Client: The target is a winged helix-turn-helix transcriptional regulator from Pseudomonadota, or possibly one domain of it: MNLKEGSLDQTFIALADPTRRAILARLNEGEARVTEIAEPFPISLNSVSKHIRLLERAELVKRERVGREHVLSLNPNGLDEVAAWIEETKSFWLTRFAALDALLKKKKAEGT

The starting binder is a nanobody, numbered sequentially along its chain: EVQLVESGGGLVQAGGSLRLSCVASGIGAFLEIMAWYRQPPGNERDWVATITDDGTAYADSVKGRFTVSRDNAKNTLYLQMNSLEPEDTATYYCWDMVRGIWGQGTLVTVSS

Predicted structure:
């Protein structure tokens, strides 16, 4: 696996916007055309399309042409890198805090 | 874990009004991009209205009659429904578009 900061950065940047997270949540309920995704948002179709391109560039969303229409869906592997980074970082934090707590308890028990 | 609970549904005569509420509760509950959907008997859920920090949007069938609003201090989303028609009969759901969470719904019946 090739884990680069740029790839991880692109995913975090894509997720750091509530409109883009809402688009992902809509696609979690099934694939959709751009016009269907855009319908409930009070922004232009062009603005929604820009958000979708950012999600595609981050490999969170994929596009398939079906006849004259484009259908968007989640990329099932798109969150794998971010999820791995978060789990590793959280595990490391928990281990460090447990070690510090044990050290502080040992120093108290030794007195003086 | 955020939960959404709708209220305010009931039986109303055509031409009447109702105000629906949706309360978000739980740790970290706050409103970002929120929507109302409705499911007429025997049909699929249809989008009704959306509210964001940037504005509101409405389905054509409810424009001028329905108003979506929110009170962020109370974590409450509202739908003011005026000039109700029998075609507005449905179960109304609130939806947190960012979290992808649905409420359990409140029934509105409009009689002629």
């Amino acid at each position: 696996m090739n884990l680069k900061e740029g790839s991880l950065d692109q995913t975090f940047i894509a997720l750091a916007d509530p409109t883009r997270r809402a688009i992902l949540a809509r696609l979690n309920e099934g694939e959709a055309r751009v016009t269907e995704i855009a319908e409930p948002f009070p922004i232009s179709l062009n603005s929604v399309s820009k958000h979708i391109r950012l999600l595609e560039r981050a490999e969170l969303v994929k596009r398939e042409r079906v006849g004259r229409e484009h259908v968007l869906s989640l990329n099932p592997n798109g969150l794998d890198e971010v999820a791995a980074w978060i789990e590793e970082t959280k595990s490391f934090w928990l281990t460090r805090f447990a070690a510090l707590d044990a050290l502080l308890k040992k120093k108290k028990a030794e007195g003086t | 874990e955020v939960q959404l609970v709708e209220s305010g549904g009931g039986l109303v005569q055509a031409g009447g009004s109702l105000r629906l509420s949706c309360v978000a509760s739980g740790i970290g509950a706050f409103l970002e991009i929120m929507a109302w959907y409705r499911q007429p008997p025997g049909n699929e859920r249809d989008w009704v209205a959306t509210i964001t920090d940037d504005g509101t949007a409405y389905a054509d069938s409810v424009k001028g009659r329905f108003t979506v609003s929110r009170d962020n201090a109370k974590n409450t989303l509202y739908l003011q429904m005026n000039s109700l028609e029998p075609e507005d009969t449905a179960t109304y759901y609130c939806w947190d578009m960012v979290r992808g969470i649905w409420g359990q719904g409140t029934l509105v019946t409009v009689s002629s």

Where do they meet?

Consultant: The site combines the target's helical residues P18, T19, R21, E29 and E39 with its P40–F41–P42 loop. Binder E32 forms a salt bridge with R21, I33 and V98 rest on P18, and W47, M97 and CDR2 meet the loop. Every structure and binding change here is a computer model's estimate, not a measurement. Each design is compared with the parent sequence, the best one so far.

Client: Take T52S/G55V, in the binder's CDR2. T52 rests against target P42, and G55 only grazes it.

Consultant: The predicted effect is positive, so this becomes the parent sequence. V55 now lies against P42, while S52 hardly reaches it. Valine may offer the proline ring a better nonpolar partner, but neither replacement can be credited alone.

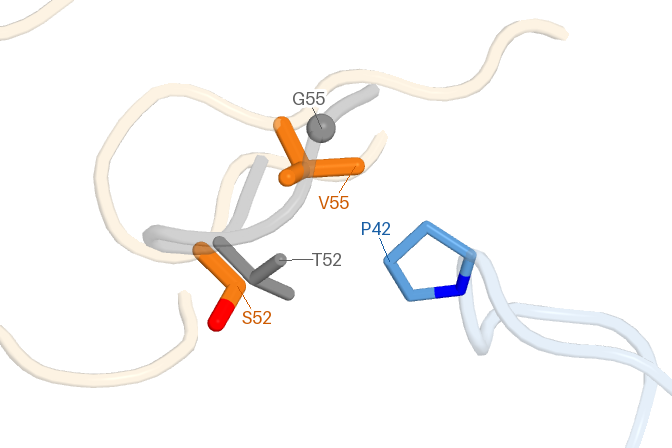
T52S/G55V beside target P42, with old side chains gray, new ones orange and target residues blue. Dashes in these pictures mark polar contacts in a single prediction; the text follows the consensus of the predictions, so the two can differ.

Client: What about T50L/T56I? In CDR2, T50 hydrogen-bonds to the backbone of target P40, and T56 just brushes P42.

Consultant: It is far inferior by the score, and no reliable binding pose emerges. Leucine lacks threonine's hydroxyl, so losing that hydrogen bond is a plausible cause, though I56 may contribute.

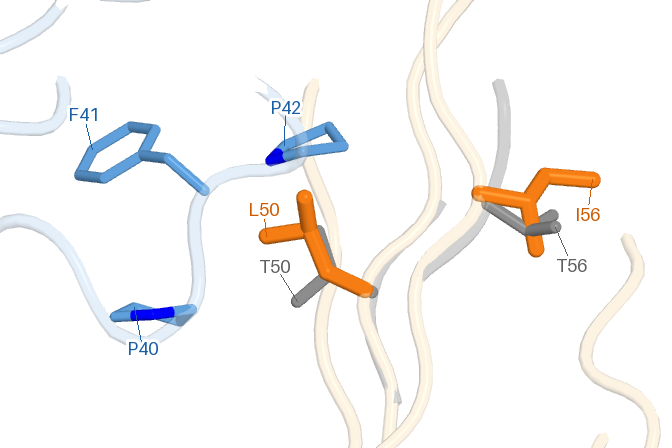
T50L/T56I overlaid on the parent's pose, with target P40, F41 and P42.

Client: And S52A/V55L? Binder S52 skims target P42, and V55 sits against it.

Consultant: This is computed to be strongly unfavorable, with no dependable placement on the target. Removing a hydroxyl and lengthening a side chain might disturb the CDR2 turn, but the contacts do not reveal the cause.

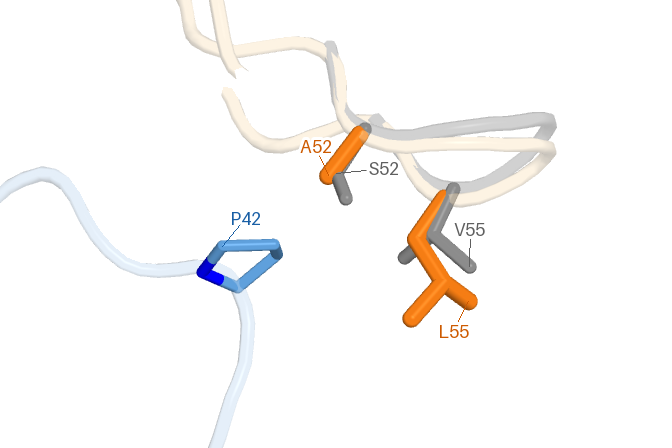
S52A/V55L overlaid on the parent's pose, with target P42.

Client: How does A57K fare? This CDR2 alanine leans on target P42.

Consultant: It is predicted to boost binding and joins T52S/G55V in the parent sequence. K57 keeps the P42 contact and adds hydrogen bonds to the backbone of target E39 and F41. Lysine probably suits this spot because its carbon chain can lie along the proline while its amine reaches carbonyl oxygens where the helix ends.

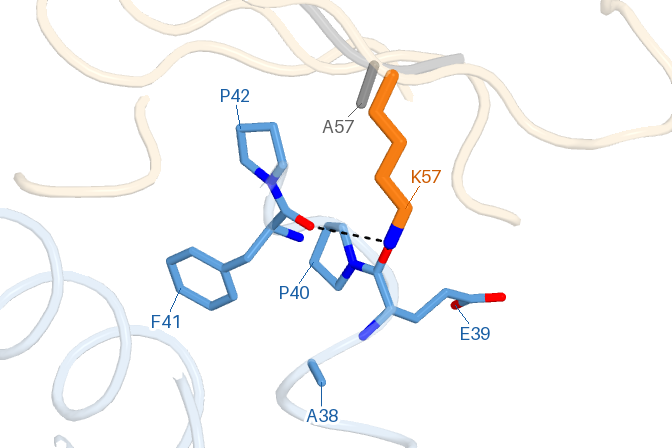
A57K with target A38, E39, P40, F41 and P42.

Client: Consider I33F/G100F. I33 in CDR1 contacts target P18, and G100 in CDR3 lies at the fringe of A25.

Consultant: The predicted effect is strongly negative, and the complex has no trustworthy pose. Either aromatic ring could crowd the target's helix, and the pairing hides which matters more.

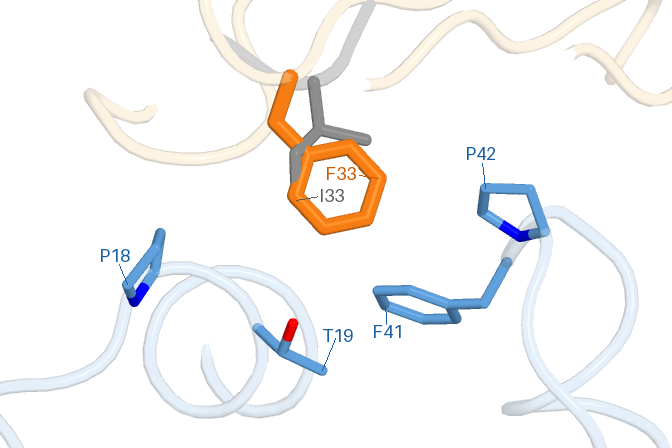
I33F with target P18, T19, F41 and P42.

Client: What of S52D/G100A? Binder S52 and G100 make only glancing contact, with target P42 and A25 respectively.

Consultant: By the score, it is far inferior. D52 grazes T19 and P42, and A100 still scarcely meets A25. A carboxylate may sit poorly there without a positive partner, or CDR3 may need glycine's flexibility; the contacts alone explain little.

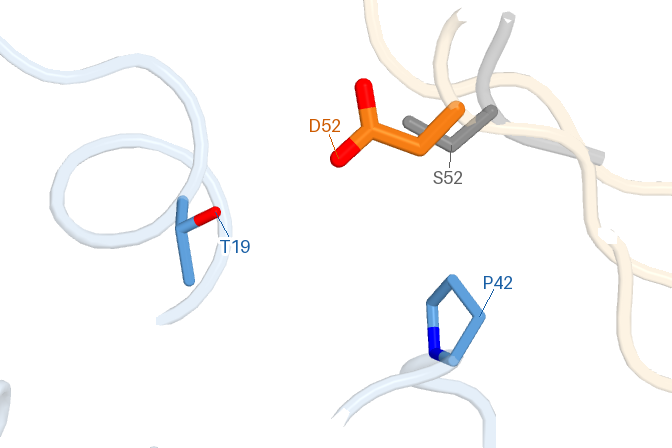
S52D with target T19 and P42.

Client: And M97L alone? M97 in CDR3 nestles against target P40 and F41.

Consultant: That replacement is predicted to diminish binding sharply. L97 touches the same residues, so the contacts do not account for the drop. Perhaps flexible, unbranched methionine fits against these rings in a way that branched leucine cannot.

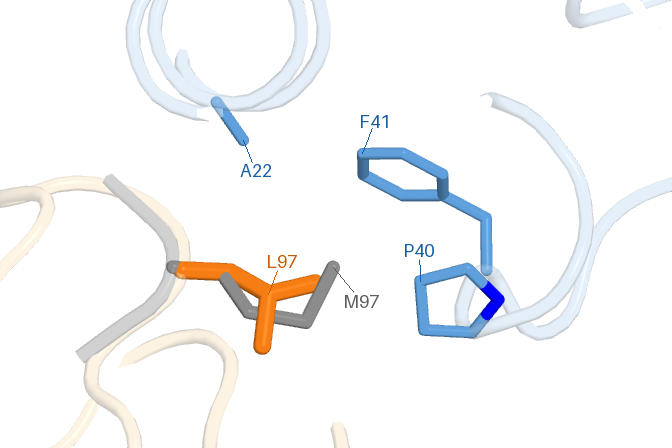
M97L with target A22, P40 and F41.

Client: What happens with T50F/M97T? Binder T50 bonds to the target's P40 backbone and touches P40 and P42, while M97 covers P40 and F41.

Consultant: The pair is computed to be highly unfavorable and yields no credible pose. Phenylalanine removes a hydroxyl and adds bulk, while threonine shortens a nonpolar side chain. Both could weaken the hold on the target's loop.

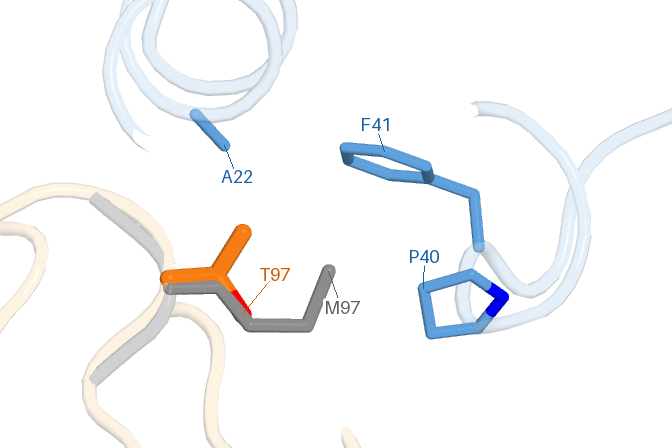
M97T overlaid on the parent's pose, with target A22, P40 and F41.

Client: How about T50Q by itself, at that same threonine bonded to target P40?

Consultant: The predicted effect is again strongly negative, with the pose left uncertain. Here position 50 alone is responsible. Glutamine can donate hydrogen bonds, so polarity seems insufficient: the site probably needs a short side chain with its donor exactly where threonine puts it.

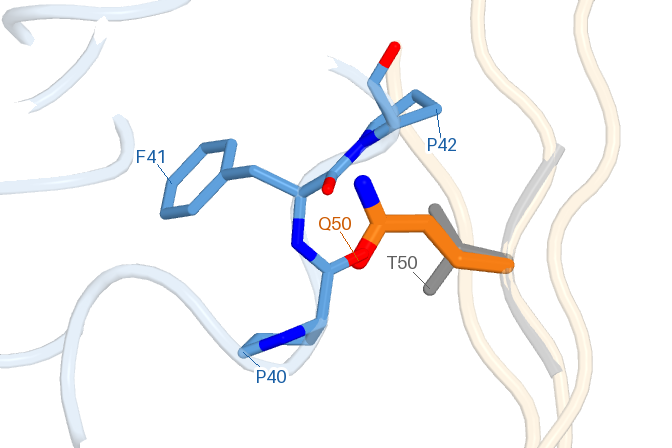
T50Q overlaid on the parent's pose, with target P40, F41 and P42.

Client: Take S52M/K57W. Binder S52 brushes target P42, while K57 lies on it and bonds to the E39 and F41 backbone.

Consultant: This design is inferior by the score. M52 presses on P42, and W57 spreads over P40, F41 and P42, keeping the bond to E39 but losing the one to F41. The added packing may not repay the lost bond and charge, though M52 could share the blame.

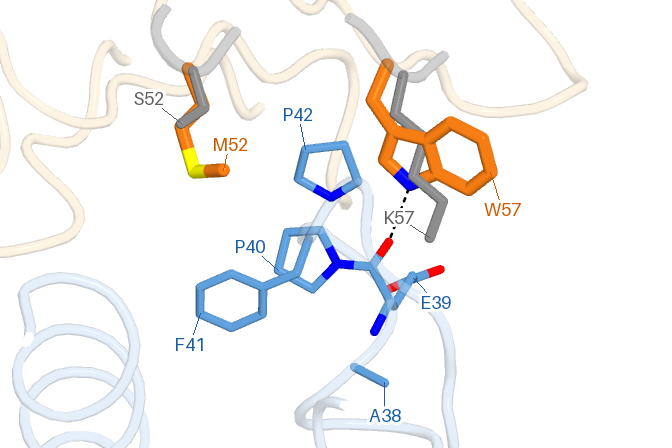
S52M/K57W with target A38, E39, P40, F41 and P42.

Client: And T50I/V98W? Binder T50 holds the target's P40 backbone, and V98 in CDR3 rests on P18 and R21.

Consultant: Binding is predicted to diminish greatly, and no convincing pose remains. Isoleucine keeps threonine's branching but lacks its hydroxyl, in line with the other losses at position 50. Tryptophan may also be too large against the helix, but that effect is not isolated.

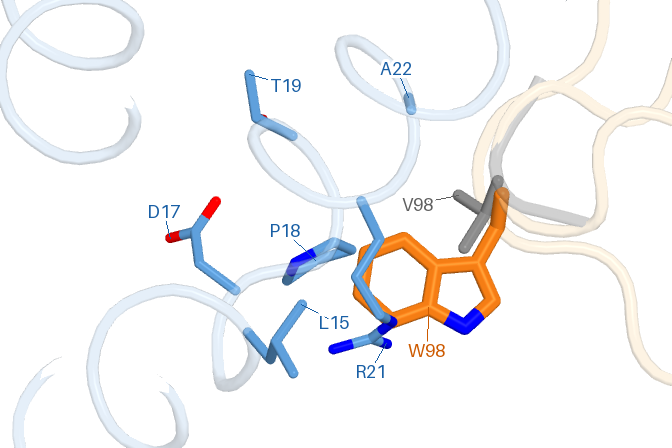
V98W overlaid on the parent's pose, with target L15, D17, P18, T19, R21 and A22.

Client: What about S52L/G100A, where the binder's serine skims target P42 and its glycine skims A25?

Consultant: It is computed to be unfavorable. L52 gains packing on P42, A100 stays marginal, and binder W95 loses its contact with target E29. The drop is smaller than with S52D/G100A, which suggests leucine is better tolerated than aspartate beside the proline.

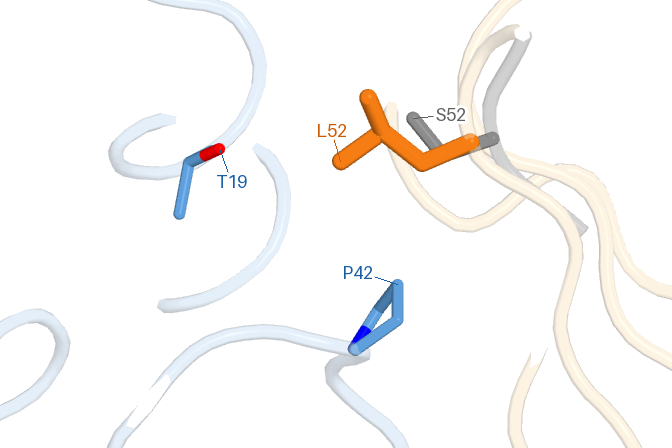
S52L with target T19 and P42.

Client: How does V55F compare? The CDR2 valine sits against target P42.

Consultant: Its predicted effect is negative. F55 still meets P42, while binder K57 gains packing on F41 and M97 on A22. Those gains do not explain the decline; the large ring may simply fit this turn less well.

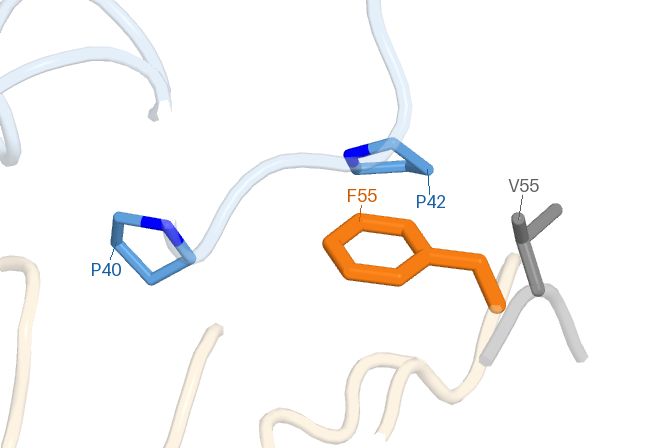
V55F with target P40 and P42.

Client: And K57L? The binder's lysine rests on target P42 and bonds to the backbone of E39 and F41.

Consultant: Leucine is far inferior by the score, leaving no reliable pose. Its side chain cannot make those hydrogen bonds, which supports a role for lysine's amine. Alanine holds a pose without them, however, so leucine's branched bulk may also interfere.

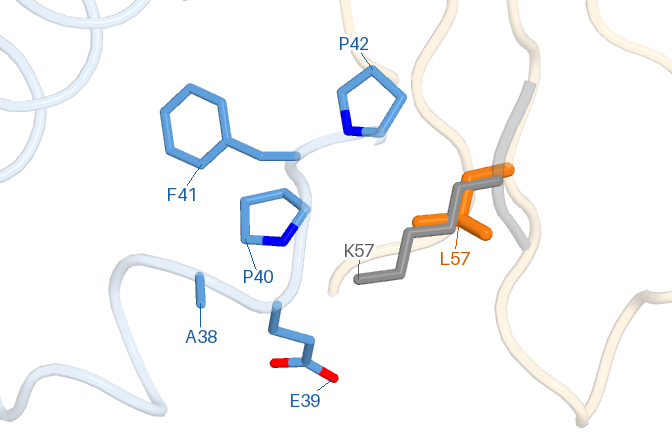
K57L with target A38, E39, P40, F41 and P42.

Client: Consider V55I/G100Q. Binder V55 contacts target P42, and G100 hardly reaches A25.

Consultant: The combination is computed to be strongly unfavorable. I55 stays on P42, and Q100 lies against A25 and hydrogen-bonds to N28. Binder I33 gains contact with T19 and K57 a bond to the A38 backbone, but W95 loses E29. The extra contacts leave the result unexplained. Every design replacing G100 falls behind, hinting that glycine matters, though each carries another replacement.

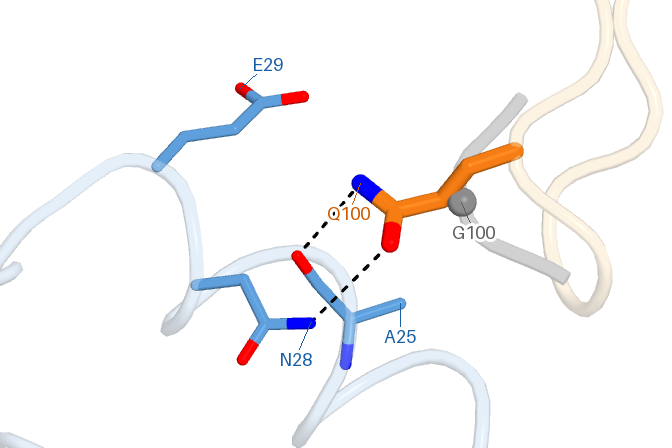
G100Q with target A25, N28 and E29.

Client: What about V55G/V98P? Binder V55 leans on target P42, and V98 on P18 and R21.

Consultant: This is predicted to boost binding and becomes the parent sequence. G55, the starting residue again, only grazes P42, while P98 rests on P18 and A22. Binder D54 gains contact with I43, and M97 with A22. Proline may steady CDR3 against the helix, and glycine may let CDR2 settle differently, but their effects cannot be separated.

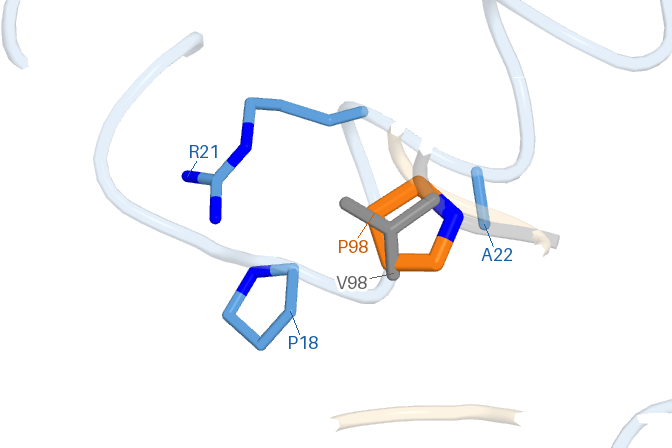
V98P with target P18, R21 and A22.

Client: Which design is best overall?

Consultant: That one, carrying T52S/A57K/V98P relative to the start. It is far superior to the starting nanobody by the score, and its interface is predicted with confidence: EVQLVESGGGLVQAGGSLRLSCVASGIGAFLEIMAWYRQPPGNERDWVATISDDGTKYADSVKGRFTVSRDNAKNTLYLQMNSLEPEDTATYYCWDMPRGIWGQGTLVTVSS

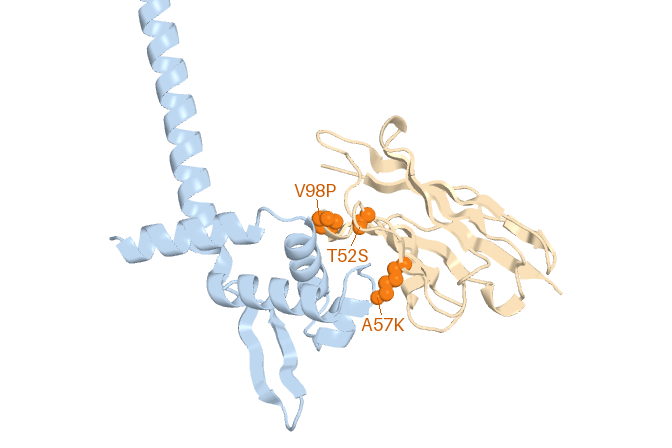
The whole final complex, target pale blue and binder pale orange, with side chains that differ from the start as orange spheres.

Client: So what does this target want from a binder?

Consultant: The predictions favor precise hydrogen bonds to the backbone around the target's loop. Binder position 50 needs threonine's short reach and hydroxyl for P40, and position 57 does best with lysine's long, flexible donor for E39 and F41. Flexible, nonpolar M97 links P40 and F41 to A22. These positions have the clearest support, from single replacements.

Against the target's helix, the best design puts compact nonpolar I33 and P98 on P18 and keeps the E32 salt bridge to R21. W47 covers E39 and P40, and D54 meets I43. Small residues appear preferable at the edges: serine at 52, glycine or valine at 55, and glycine at 100, though most of that evidence comes from paired replacements.

The predictions argue against enlarging T50, putting leucine at 57 or 97, or placing phenylalanine at 55, and more tentatively against aspartate at 52 or aromatic rings at 33, 98 and 100. Avoid adding bulk just to gain contacts, since several designs touch more of the target yet are predicted to bind less well.